Designing an antibody Fv against a transposase

The target is a transposase, or possibly one domain of it: MNEDGFFNLAGAIILQAVKDYRGALKTLKKYPYSIEANKMKSNVERFFRSRWYSELTNIDGKMLIKKLRDEVK

The starting Fv is: VH: QVQLVQSGAEVKKPGASVKVSCKASGYNIITSFIQWVRQAPGQGLEWMGEIGVRKGSTEYTENFKDRVTMTRDTSTSTVYMELSSLRSEDTAVYYCARSPPNPRYPFVMDVWGQGTLVTVSS VL: DIQMTQSPSSLSASVGDRVTITCGASENIDIYLNWYQQKPGKAPKLLIYGADNLEDGVPSRFSGSGSGTDFTLTISSLQPEDFATYYCQNVDSTPLTFGQGTKVEIK

The site is mostly helical and mixes hydrophobic residues, such as Phe6, Ile13, Phe47 and Trp52, with polar and charged ones, such as Asp20, Lys39, Asn43, Arg46, Arg51 and Glu55. Binder residues are marked VH or VL and numbered sequentially along each chain; unmarked residues belong to the target. All structures and outcomes, whether gains, losses or ties, are computational predictions, not measurements. The starting Fv, which has no reliable modelled pose, is the first running best.

In round 1, VH G52N ranks lower and is dropped. Neither version docks convincingly, so contacts cannot explain the cost of this CDR-H2 change.

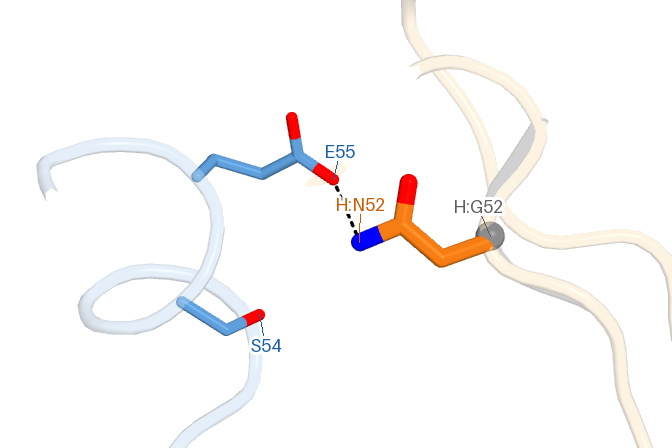
VH G52N near Ser54 and Glu55, with the old binder laid onto the new pose (old side chain gray, new orange, target blue). Throughout, dashed lines are the polar contacts of just the one model drawn; the discussion ignores those that don't recur across predictions.

Round 2 tries VH P101Y, which ranks about level and is not kept. With an aromatic ring at this CDR-H3 position, the pose remains uncertain.

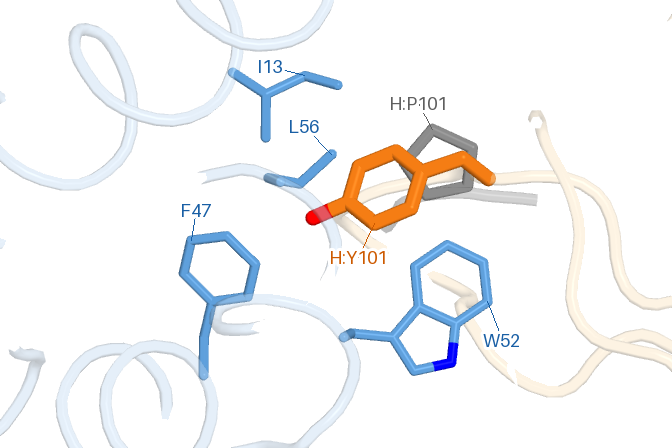
VH P101Y near Ile13, Phe47, Trp52 and Leu56.

In round 3, VH K55R + VL D92N leaves the ranking essentially unchanged. The variant does have definable contacts: VH Arg55 hydrogen-bonds to Ser54, Glu55 and Asn58, and VL Asn92 to Arg46. These bring no clear advantage, and the starting Fv stays.

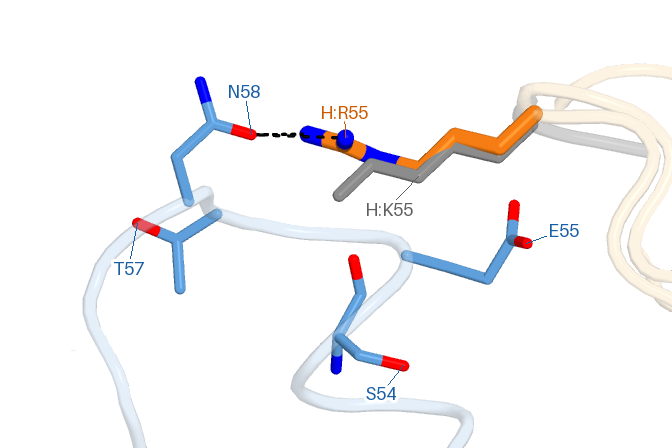
VH K55R with Ser54, Glu55, Thr57 and Asn58.

Round 4, VH P106I, ranks far higher and becomes the running best. The Fv now has a defined pose, although VH Ile106 only grazes Asn43 and Trp52. So little contact hardly explains the gain; removing proline's backbone constraint may let CDR-H3 take a more suitable shape.

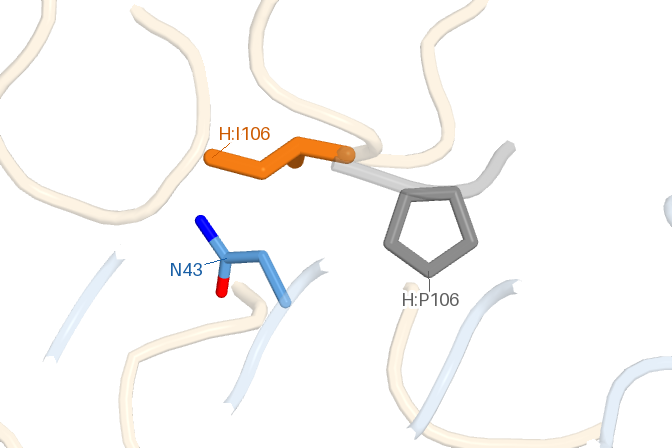
VH P106I beside Asn43, with the old binder laid onto the new pose.

In round 5, VL Y32Q is disfavored by the calculation. VL Tyr32, in CDR-L1, hydrogen-bonds to Asn43 and lies against Arg46. Glutamine keeps both interactions and adds a hydrogen bond to Arg46, while VH Tyr105 loses its hold on Ala17. The rigid ring may position the loops better than a flexible amide does.

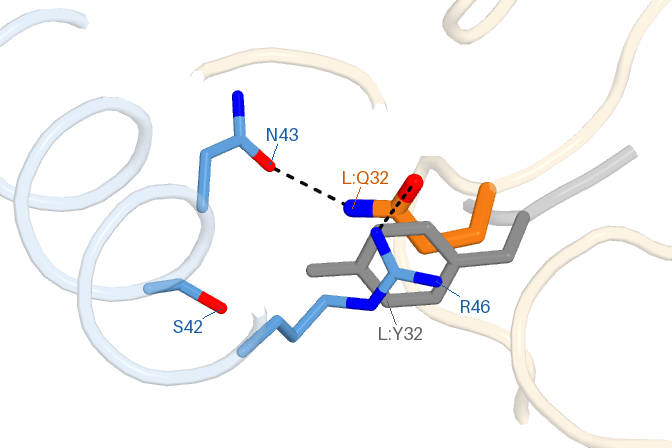
VL Y32Q with Ser42, Asn43 and Arg46.

Round 6 combines VH F107G + VL Y32W and ranks lower. Glycine gives up the packing of VH Phe107 against Trp52. VL Trp32 rests on Asn43 and Arg46 but lacks tyrosine's hydrogen bond. Either loss could be responsible.

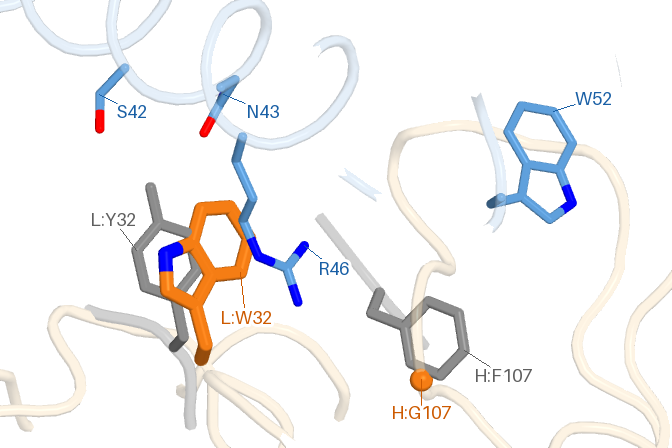
VL Y32W + VH F107G with Ser42, Asn43, Arg46 and Trp52.

In round 7, VH I30M + VH Y105V ranks lower. VH Tyr105 reaches from CDR-H3 to Ala17, Asp20, Met40, Asn43, Val44 and Phe47, hydrogen-bonding to Asp20 and the Ala17 backbone. Valine sits instead by Arg46, Phe47 and Ser50. VH Met30 meets Phe6 more loosely than isoleucine does, and the salt bridge from VH Glu59 to Arg51 disappears, so several causes are plausible.

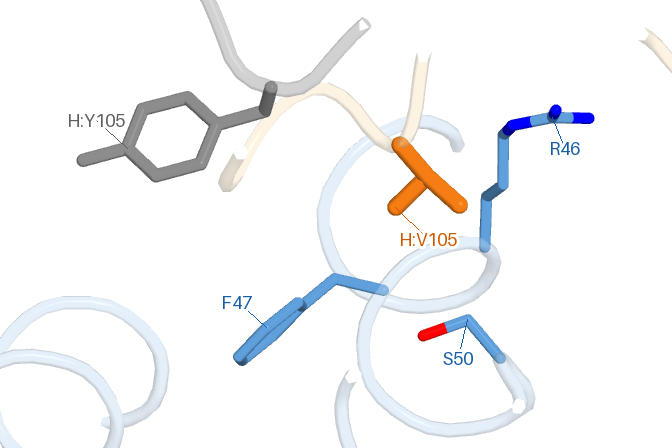
VH Y105V with Arg46, Phe47 and Ser50, the old binder laid onto the new pose.

Round 8, VH E50V + VL D52G, is strongly disfavored, and the pose becomes unreliable. In the running best, VH Glu50 forms a salt bridge with Arg51, and VL Asp52 another with Lys39. These charge pairs probably help orient the Fv, though their separate roles are unresolved.

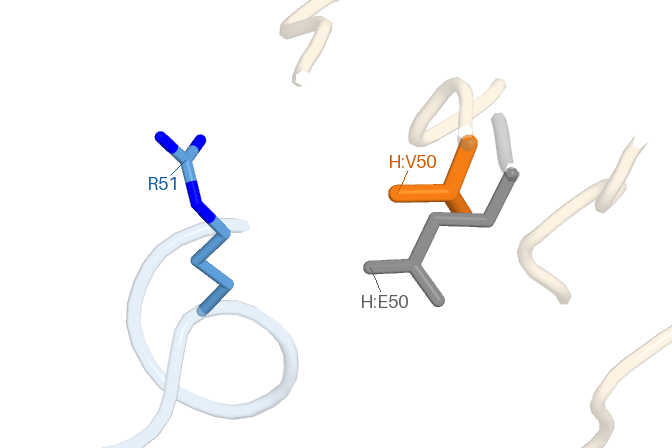
VH E50V beside Arg51.

In round 9, VH Y105R + VH I106D ranks far lower. VH Asp106 gains a salt bridge to Arg46, but VH Arg105 finds no lasting contact and VH Phe107 leaves Trp52. A new charge pair apparently cannot replace the lost aromatic packing.

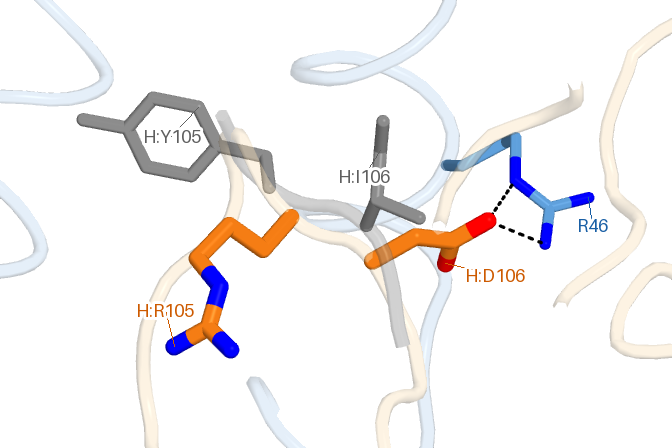
VH Y105R + VH I106D near Arg46, with the old binder laid onto the new pose.

Round 10 brings VH S99F + VH P101F, roughly a tie, and is not carried forward. VH Phe99 presses against Trp52, which serine only brushes, and VH Phe101 adds Glu55 and Leu56 to proline's contacts with Ile13 and Trp52. Backbone hydrogen bonds from VH Arg54 and VH Arg104 are lost, perhaps offsetting the extra packing.

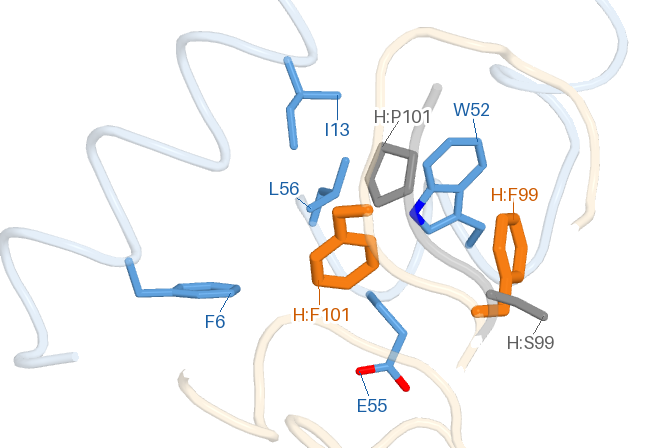
VH S99F + VH P101F with Phe6, Ile13, Trp52, Glu55 and Leu56.

For VH G56V + VH Y105I, in round 11, the ranking is far lower. VH Val56 skims Glu55 just as glycine does, whereas VH Ile105 holds none of tyrosine's contacts. This suggests that hydrophobicity is insufficient there without tyrosine's reach and hydroxyl, although the valine may also contribute.

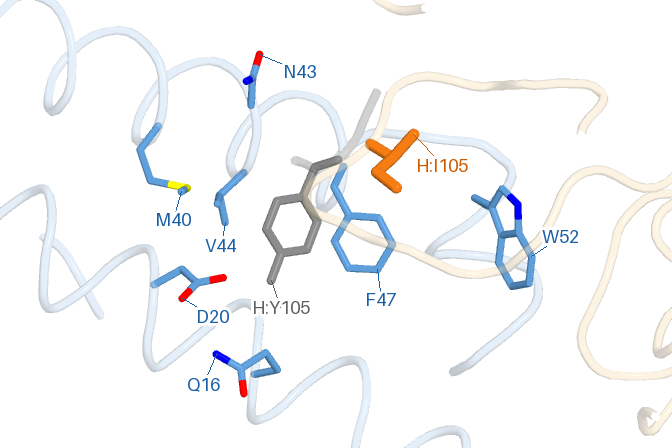
VH Y105I with target residues including Asp20, Met40, Val44 and Phe47.

Round 12, VH I30V + VH V53L, ranks about the same and is set aside. VH Val30 keeps the Phe6 contact and adds Met1, while VH Leu53 stays at the fringe of Glu55. Both conservative swaps seem tolerated.

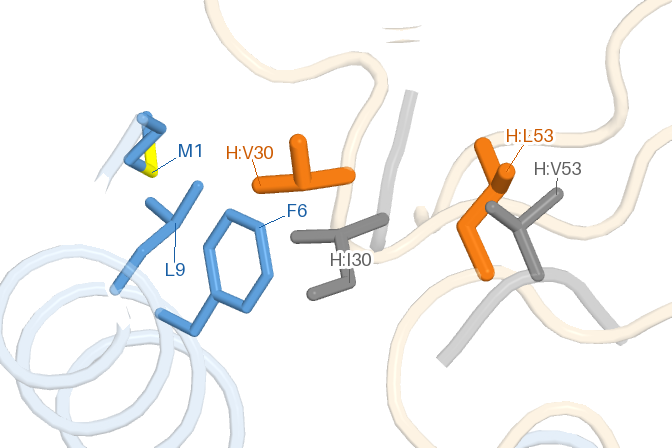
VH I30V + VH V53L with Met1, Phe6 and Leu9.

In round 13, VH N28Y + VH G52D ranks far lower, leaving no dependable pose. Beforehand, VH Asn28 lies against Met1 and Leu9, and VH Gly52 lightly touches Glu55. Aspartate could repel that glutamate, but neutral asparagine also ranks lower in round 1, so tight space or a need for glycine's flexibility fits both results better. The bulky VH Tyr28 may add to the cost.

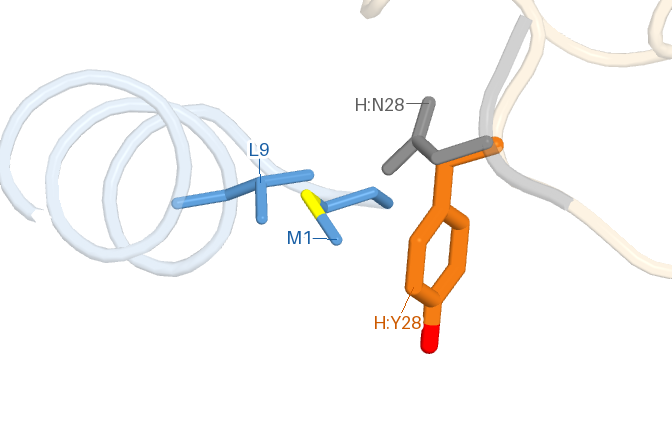
VH N28Y with Met1 and Leu9, the variant laid onto the earlier design's pose.

Round 14 pairs VH N102G + VL I31F, which ranks higher and becomes the running best. Where isoleucine only brushes Asn43, VL Phe31 spreads over Lys39, Ser42 and Asn43, as suits a flat ring on a helix surface. VH Gly102 trades slight contact with Trp52 for slight contact with Ile13 and Phe47, and neighboring VH Pro103 gains packing on Asn43 and Val44. The ring, a resettled CDR-H3, or both could account for the gain.

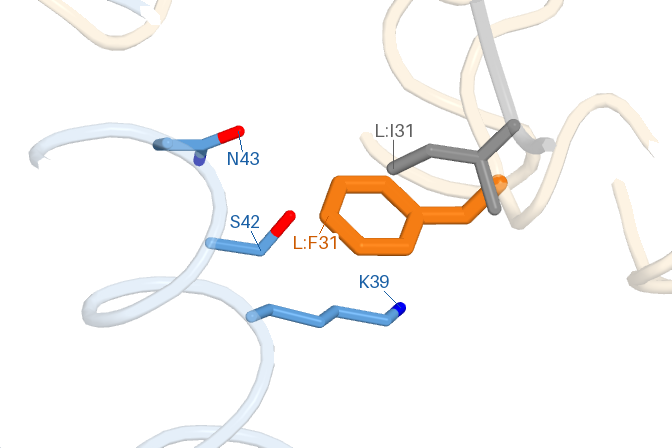
VL I31F with Lys39, Ser42 and Asn43.

In round 15, VH I106M + VL D92Y is favored by the calculation, and both changes are kept. By now VH Ile106 contacts Arg46, Phe47 and Trp52; the longer, flexible methionine retains these and reaches Ser50. VL Tyr92 keeps aspartate's backbone hydrogen bond to Arg46. Trp52 also gains a hydrogen bond from VH Glu50 and packing from VH Phe107, so the pair may improve the fit around it.

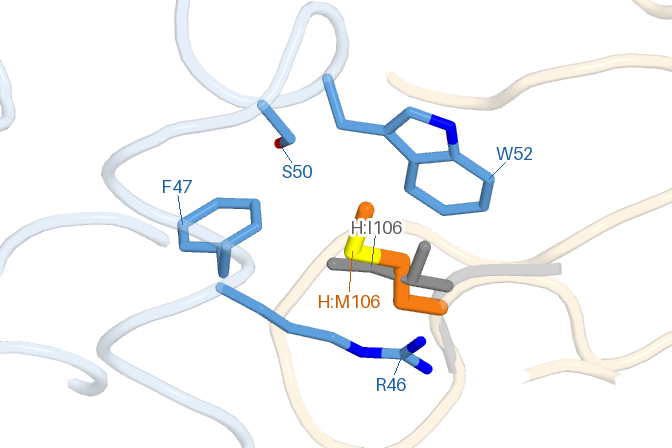
VH I106M with Arg46, Phe47, Ser50 and Trp52.

Round 16, VH E50F + VL Y32W, ranks far lower. VH Phe50 lies against Arg51 and Trp52 but forfeits the salt bridge and hydrogen bond to them. VL Trp32 likewise keeps packing while losing tyrosine's hydrogen bonds to Ser42 and Asn43. Bulk appears to be a poor substitute for these polar interactions.

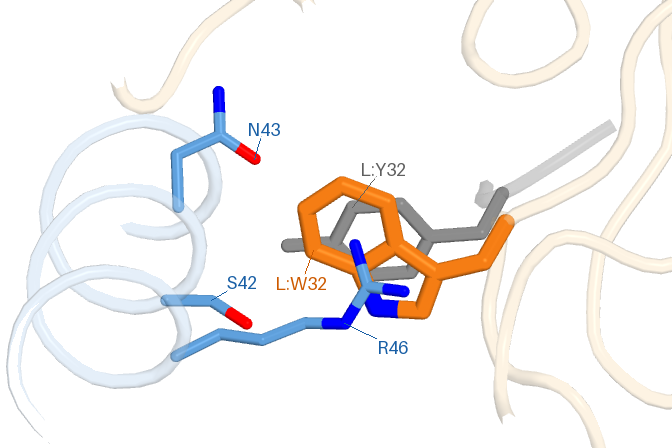
VL Y32W with Ser42, Asn43 and Arg46.

In round 17, VH Y27A + VH G56Q ranks higher and is adopted. Neither residue at VH 27 steadily touches the target, and VH Gln56, like glycine, only skims Glu55. VH Ser57 gains packing on Glu55 but loses a hydrogen bond to it, and VH Met106 loses Phe47. The contacts do not explain this gain.

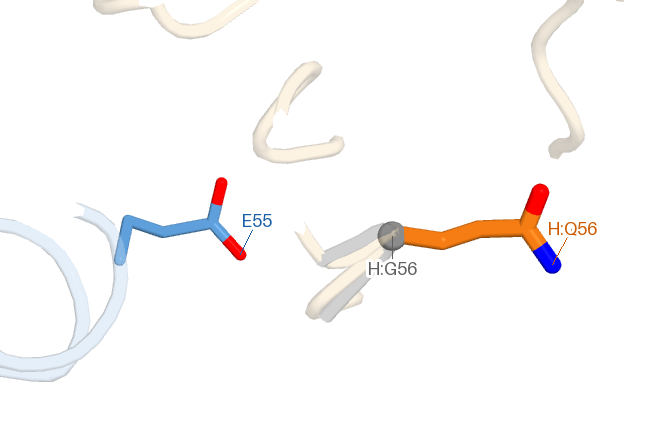
VH G56Q beside Glu55.

The overall best design carries VH Y27A + G56Q + N102G + P106M and VL I31F + D92Y. It ranks far higher than the start and has a confidently predicted interface.

Its sequence is: VH: QVQLVQSGAEVKKPGASVKVSCKASGANIITSFIQWVRQAPGQGLEWMGEIGVRKQSTEYTENFKDRVTMTRDTSTSTVYMELSSLRSEDTAVYYCARSPPGPRYMFVMDVWGQGTLVTVSS VL: DIQMTQSPSSLSASVGDRVTITCGASENIDFYLNWYQQKPGKAPKLLIYGADNLEDGVPSRFSGSGSGTDFTLTISSLQPEDFATYYCQNVYSTPLTFGQGTKVEIK

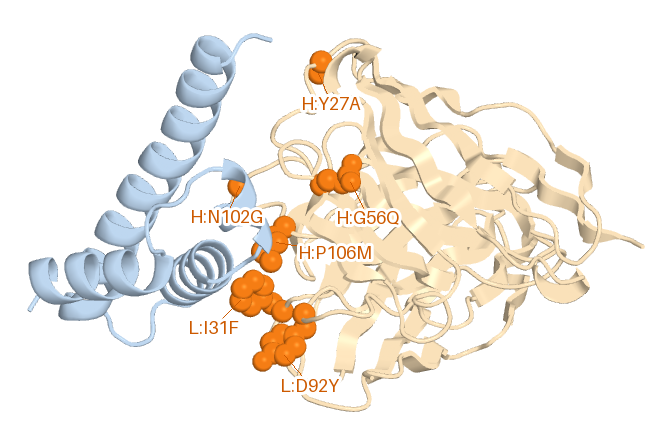
The final complex, with the target pale blue, the binder pale orange and side chains that differ from the start as orange spheres.

Against this target, the predictions favor hydrophobic CDR-H3 contacts flanked by matched charges. VH Pro101 and VH Pro103 cover Ile13, Ala17, Val44 and Phe47, while VH Met106 and VH Phe107 meet Trp52. Isoleucine in place of proline at VH 106 is the only gain traced to a single change, and methionine also fits. Acidic side chains at VH 50 and VH 59 pair with Arg51, and one at VL 52 with Lys39, while VH Arg54 and VH Arg104 pair with Glu3 and Asp20. Along Lys39 to Arg46, the favored designs have phenylalanine at VL 31 and a hydrogen-bonding tyrosine at VL 32. Elsewhere, a branched aliphatic residue at VH 30 suits Phe6, and the CDR-H2 backbone holds Glu55.

The calculation disfavors designs that replace VH Glu50 with a hydrophobic residue, VL Tyr32 with glutamine or tryptophan, or VH Gly52 with asparagine or aspartate. It also disfavors every design lacking VH Tyr105, although each carries a second change and that tyrosine is not among the final model's main contacts. Extra packing tends to be favored when the salt bridges and the hydrogen bonding of VL Tyr32 survive, but does not by itself ensure a higher rank.